A binder for this site on a HAD family hydrolase from Bacillota has to cover nonpolar surface while accommodating the charges around it. The target's helices present aromatic and aliphatic side chains next to glutamate and arginine, and a neighbouring loop adds aspartates, basic residues and exposed backbone. Displacing water from such polar groups is costly unless they find new partners.

The target sequence is: MKDVMVIFDLDGTLVDSIEGLAYSMNHVLETNQLETHKTEAYFDFLGEGIERLVFKALPETHRDPKTVLSFYNKMLVSYHEYFDKALEAYDGIYDMLDTFVGMDVKMAIHTNKNERMAKIIAERYLGQYNFLRLIGDDGVRKKKPDHQEVMALLDDYGIMKNRCFFVGDTEIDVQTAQAAGVPMIAVTWGFRKPEILKALNPTYLVNKPEEIVNIVKNVTS

The starting design is a helical minibinder of 67 residues: MSEEEKKKLKEMLAAIKKAVKNGDEEKILELFKENAGLFPPIVKMLRFFLEDQGGLSAVLEVVEALE

Predicted complex (target, then binder):
Amino acid sequence: MKDVMVIFDLDGTLVDSIEGLAYSMNHVLETNQLETHKTEAYFDFLGEGIERLVFKALPETHRDPKTVLSFYNKMLVSYHEYFDKALEAYDGIYDMLDTFVGMDVKMAIHTNKNERMAKIIAERYLGQYNFLRLIGDDGVRKKKPDHQEVMALLDDYGIMKNRCFFVGDTEIDVQTAQAAGVPMIAVTWGFRKPEILKALNPTYLVNKPEEIVNIVKNVTS
Amino acid sequence: MSEEEKKKLKEMLAAIKKAVKNGDEEKILELFKENAGLFPPIVKMLRFFLEDQGGLSAVLEVVEALE
Repeated sequence: MKDVMVIFDLDGTLVDSIEGLAYSMNHVLETNQLETHKTEAYFDFLGEGIERLVFKALPETHRDPKTVLSFYNKMLVSYHEYFDKALEAYDGIYDMLDTFVGMDVKMAIHTNKNERMAKIIAERYLGQYNFLRLIGDDGVRKKKPDHQEVMALLDDYGIMKNRCFFVGDTEIDVQTAQAAGVPMIAVTWGFRKPEILKALNPTYLVNKPEEIVNIVKNVTS
Repeated sequence: MSEEEKKKLKEMLAAIKKAVKNGDEEKILELFKENAGLFPPIVKMLRFFLEDQGGLSAVLEVVEALE
């Protein structure tokens, strides 16, 4: 299926990265005598990049630009140390990716995560797969929900919008797919509750990676 | 940080500060693009404040704190 592309989010879609992120930020908060958060609270802080995660995790008394910059620098150091804490691919992800390789489906990654860190994670946990492009946050390109990079992928590889699937676990991914005019496959195993995703009317809502394979197999020319 | 990198950082911050005082957001975004490869964490945080939290006033505070 050389004329089909699947674009994946990374965190909360392909890899379960919540423990490393939550531990890293809680370590910064605790060592600076600030209130930490339960891991579940970090689900609400994720999806828009590490800058916003740091901002949201800080108490309102520490949200002035100078203080946020200071804690952002501390978080970068902490996350570099602890990013791989309990990090693994979700159940069924490798079987799905193996199937897409056998189908000759084009694959890419589009994440709001720092691009350098995203490449390290992808190499370590997904390095056996040929992702045609990894698009992360490089400080220059607009982040999701901007759809520019989706359009560039379609143009570069000659992919029709109705033969491109965007796979993600947050409202940011749903918004990106809708703005690009491509089918959205929202996954329920990531960072957002299924009710939140359902309310956004994604093209598909799936509970297991094998359902993604079935959706892609059923795309007709 | 090398002495050459410190000089480039100082030049970037001075140029951003000047553009902030002129209200020239297009110039600020151009400076972010030019310097993102050399100073990625600083550029990302400045962009966050410009676009998401506090605008030109917040960018100025961050620039002055880095000087």

Every structure and binding effect described here is predicted by computation, and none has been measured.

At the start, the binder's third helix lies across the target's helices and reaches the target loop around Gly139. The second helix also meets that loop, while the fourth rests on the target's Pro65, Lys66 and Leu69. Each trial makes one mutation in the best binder so far, called the template.

In the first trial, Lys44Ile, the modelled interface improves. The lysine, in the third helix, lies along the target's Asp137, Asp138 and Gly139 and hydrogen bonds to the Asp137 backbone. Isoleucine gives up that bond and sits against the target's Glu51 and Asp137. Meanwhile, binder Val43 reaches target Gly139, and binder Arg47 gains a salt bridge to target Asp137 and a hydrogen bond to the backbone of target Arg141, although binder Met45 leaves target Leu69. The compact, uncharged side chain may free the arginine to engage the loop. Ile44 enters the template.

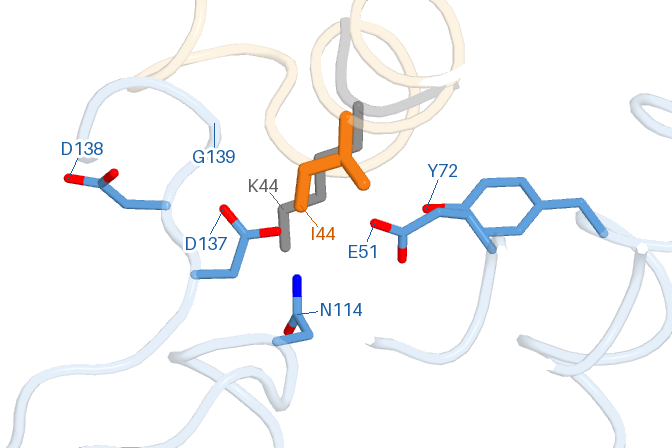
Lys44Ile, with the old side chain in gray, the new one in orange, and target residues including Glu51, Asp137 and Gly139 in blue. Here and below, any dashes link polar atoms that lie close in one sampled model; a bond that most other predictions lack is treated as absent in the text.

Phe48Trp is expected to hurt severely. One turn further along the helix, the phenylalanine fits against the target's Glu51, Arg52 and Phe55, and tryptophan loses Arg52. Binder Ile44 also parts from target Glu51, and binder Arg47 exchanges its salt bridge for further hydrogen bonds to the loop backbone. The larger ring seems to displace its neighbours, and Phe48 stays.

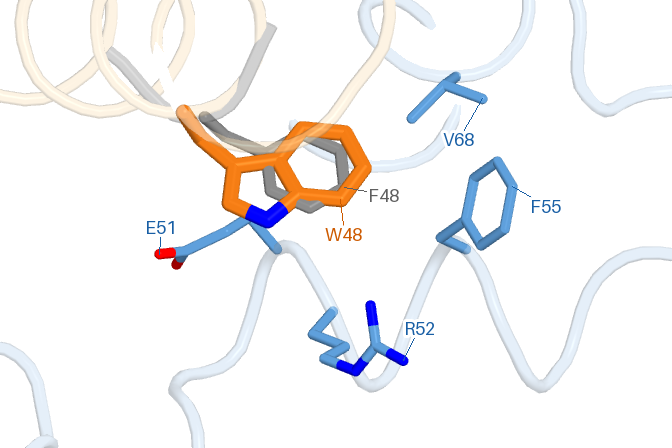
Phe48Trp beside the target's Glu51, Arg52, Phe55 and Val68.

With Met45Phe, the modelled interface deteriorates. This third-helix methionine touches the target's Glu51, Val68 and Tyr72, and phenylalanine trades Glu51 for Leu69. Those nonpolar partners look suitable, but binder Pro41 loses target Tyr72, and binder Ala58 and Val62 lose target Pro65. A rigid ring may prop the surfaces apart. The template is unchanged.

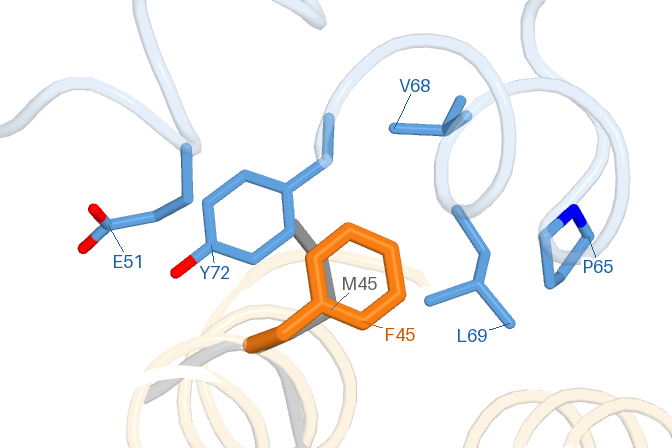
Met45Phe among the target's Glu51, Pro65, Val68, Leu69 and Tyr72.

Leu66Met, near the end of the fourth helix, leaves the modelled interface about as good as before. Either side chain rests on target Leu69, as befits nonpolar residues of similar size. A hydrogen bond from the backbone of binder Gly37 to target Arg116 appears, as does a salt bridge from binder Arg47 to target Glu51, without evident benefit. Leucine is retained.

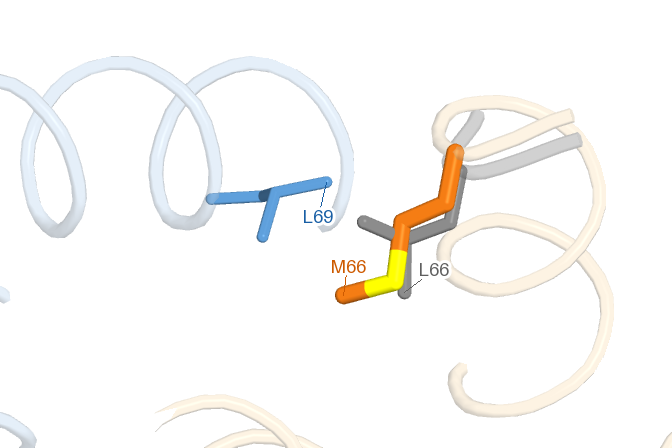
Leu66Met next to target Leu69.

The modelled interface deteriorates sharply with Phe48His. The binder can no longer be placed reliably, so there are no new contacts to interpret. Histidine is smaller and more polar than phenylalanine, and presumably makes a poor substitute against target Phe55 and the hydrocarbon portions of target Glu51 and Arg52. The mutation is discarded.

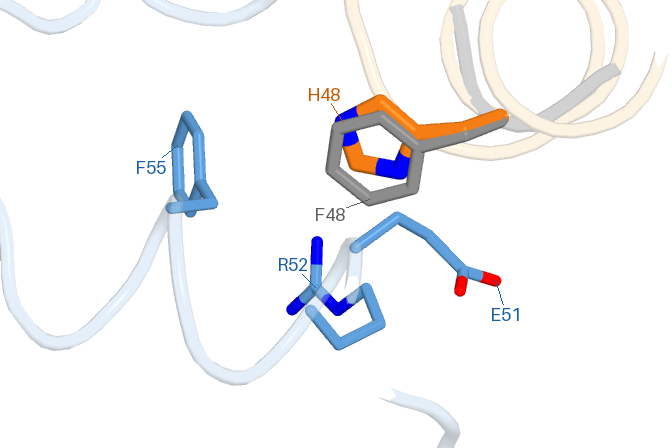
Phe48His with the target's Glu51, Arg52 and Phe55.

Ile44Leu is expected neither to help nor to hurt appreciably. Leucine touches the target's Gly139 in place of Glu51 and Asp137, and binder Val43 loses its own contact with that glycine. This suggests that a medium-sized aliphatic residue here matters more than its exact partners. The template keeps isoleucine.

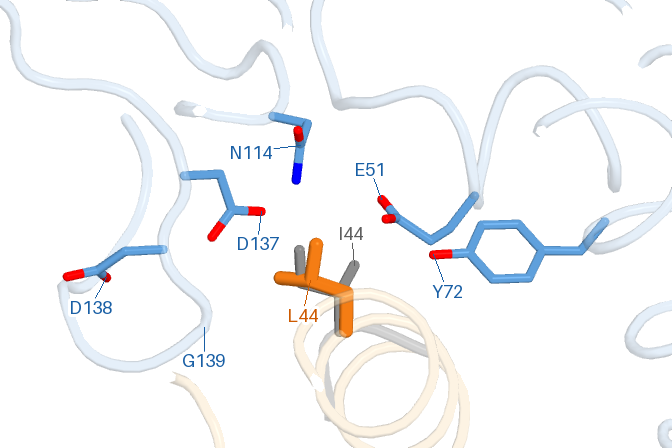
Ile44Leu near the target's Glu51, Asp137 and Gly139.

Leu66Phe is expected to hurt, and is not adopted. Phenylalanine meets target Leu69 just as leucine does, and no other contact changes. The ring may be an awkward shape for this spot, but the contacts do not explain the loss.

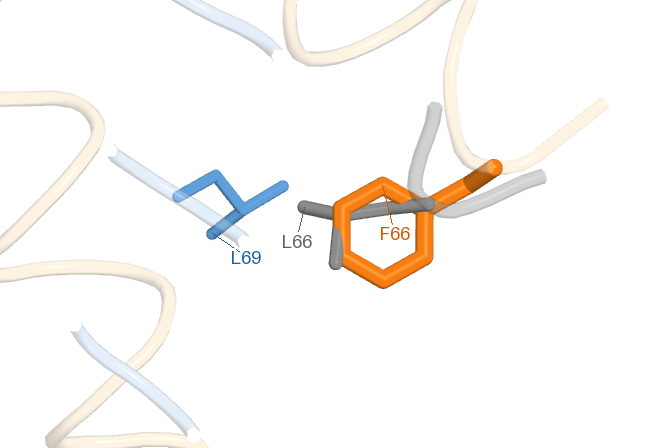
Leu66Phe alongside target Leu69.

Met45Leu is expected to help. Where methionine reaches the target's Glu51, Val68 and Tyr72, leucine settles on Leu69 and Tyr72. It thus faces hydrophobic partners instead of a charged one, and has less flexibility to lose on binding; either feature could contribute. Leu45 joins Ile44 in the template.

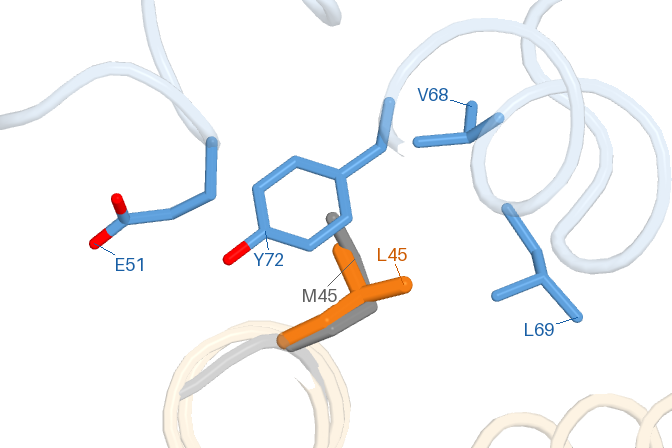
Met45Leu with the target's Glu51, Val68, Leu69 and Tyr72.

Under Leu45Val, the modelled interface deteriorates greatly. Valine still touches the target's Leu69 and Tyr72, but the backbone of binder Pro41 loses a hydrogen bond to that tyrosine, and binder Val62 separates from target Leu69. New contacts from binder Ile44 to target Tyr72 and from binder Phe49 to target Phe55 do not compensate. Valine is shorter and branches nearer the backbone, which may force the surrounding packing to shift. Since phenylalanine also fares poorly, shape appears to count as well as hydrophobicity. Leu45 remains.

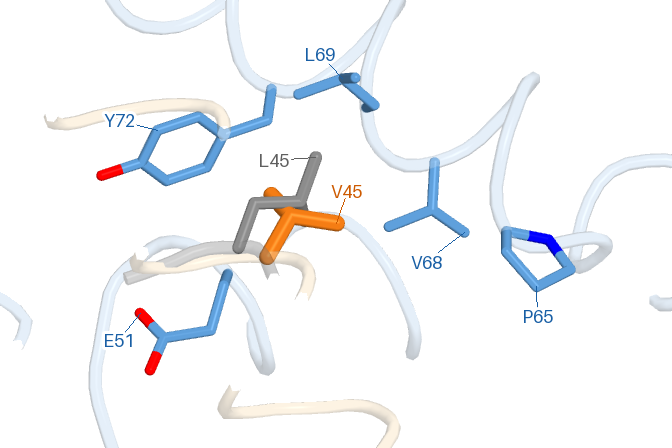
Leu45Val amid target residues including Val68, Leu69 and Tyr72.

Leu66Pro makes the modelled interface deteriorate. The contact with target Leu69 disappears, proline finds no lasting partner, and the adjacent binder Ala65 comes away from target Lys66. Lacking an amide hydrogen, proline probably disturbs the end of the helix. The template keeps leucine.

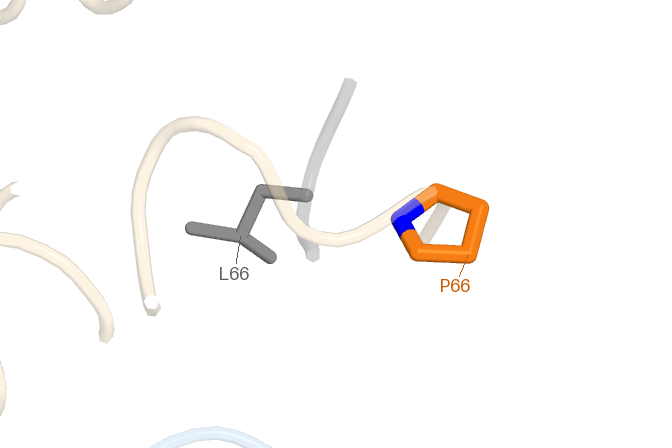
Leu66Pro, with the old binder superimposed on the new pose.

Arg47Tyr, in the third helix, is expected to hurt badly. The arginine pairs with target Asp137, lies against target Gly139 and hydrogen bonds to the backbone of target Arg141, though it also approaches the positive charge of target Lys143. Tyrosine makes no persistent contact, and binder Ala65 again loses target Lys66. Any relief from repulsion is apparently far outweighed by losing this hold on the loop, and the mutation is dropped.

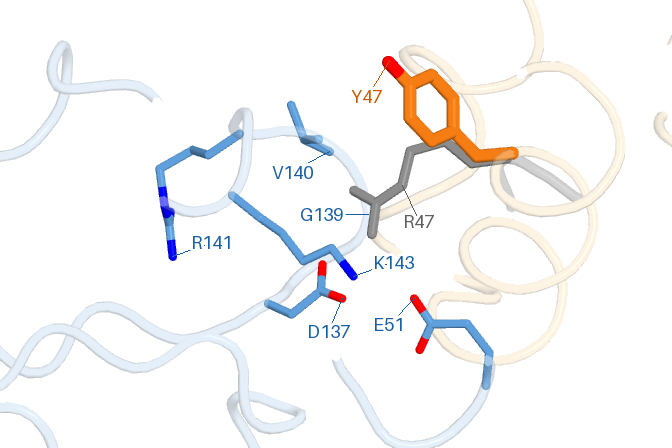
Arg47Tyr with target residues including Asp137, Gly139, Arg141 and Lys143.

With Arg47Lys, the modelled interface also deteriorates, though less steeply. Lysine hydrogen bonds to the backbone of the target's Val140 and Arg141, but lacks the salt bridge to Asp137 and the contact with Gly139. Positive charge alone seems insufficient, perhaps because arginine's broad guanidinium group can serve a carboxylate and the backbone at once. Arg47 is kept.

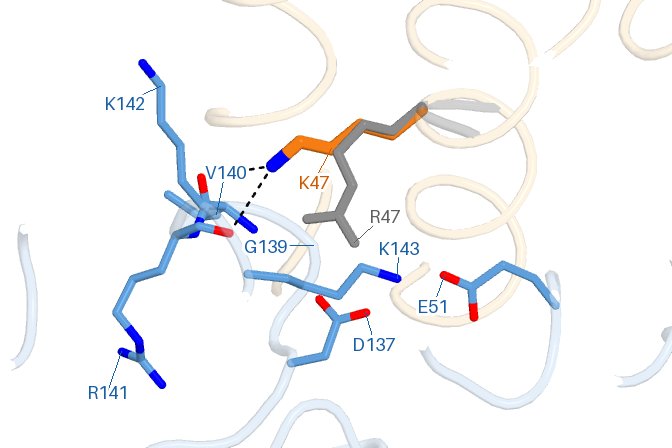
Arg47Lys near the target's Asp137, Gly139, Val140 and Arg141.

Phe48Leu is expected to hurt a great deal. Leucine retains the target's Glu51 and Arg52 but misses Phe55. Binder Arg47 also shifts, bonding to the backbone of the target's Gly139 and releasing Asp137 and Arg141. Taken with tryptophan and histidine, this implies that a phenyl ring has the size and nonpolar character to span the patch, and may help to seat the helix. Phe48 is preserved.

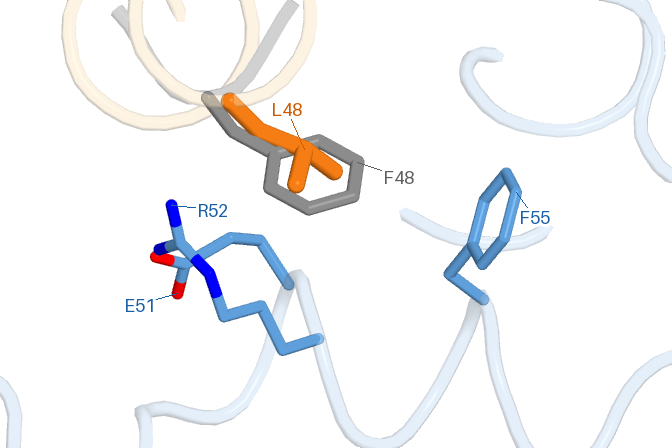
Phe48Leu beside the target's Glu51, Arg52 and Phe55.

The modelled interface deteriorates after Ile44Arg. Arginine keeps the target's Glu51 and Asp137, adds Asn114 and hydrogen bonds to the Asp137 backbone, while binder Leu45 gains target Glu51. Added contacts do not account for a poorer outcome. As with the original lysine, the cost of partly burying a long, charged side chain may exceed the return. Ile44 stays.

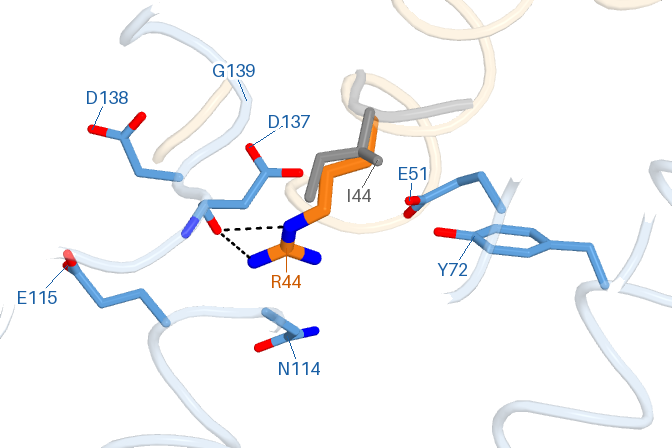
Ile44Arg among target residues including Glu51, Asn114 and Asp137.

Glu61Tyr, in the fourth helix, is expected to hurt strongly and is not carried forward. Both side chains lie against target Pro65, so the contacts leave the result unexplained. Added bulk or the loss of negative charge could be responsible.

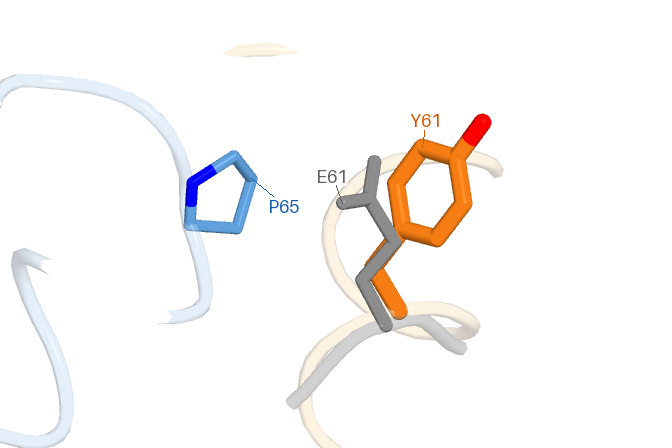
Glu61Tyr next to target Pro65.

The best design overall carries Lys44Ile and Met45Leu, and its modelled interface is greatly improved over the start and predicted with confidence.

Its sequence is: MSEEEKKKLKEMLAAIKKAVKNGDEEKILELFKENAGLFPPIVILLRFFLEDQGGLSAVLEVVEALE

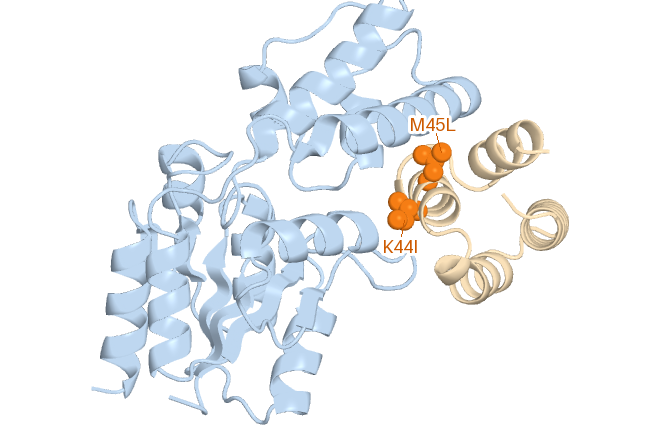
The final complex, with the target in pale blue, the binder in pale orange, and the side chains changed by Lys44Ile and Met45Leu as orange spheres.

For this target, the predictions favor a binder whose third helix carries the interface with closely fitted side chains. They prefer phenylalanine at position 48, against the target's Glu51, Arg52 and Phe55, and leucine at 45, against the target's Leu69 and Tyr72. Arginine at 47 links target Asp137 to the loop backbone, and position 44 is best served by isoleucine or leucine. Around these, binder Pro41 on target Tyr72 and the salt bridge from binder Asp52 to target Arg52 persist, although no trial tests them directly. In the fourth helix, leucine or methionine at 66 covers target Leu69, and glutamate is much preferred to tyrosine at 61. The predictions disfavor a long positive side chain at 44, phenylalanine or valine at 45, lysine or tyrosine at 47, a larger, more polar or nonaromatic replacement at 48, and phenylalanine or proline at 66.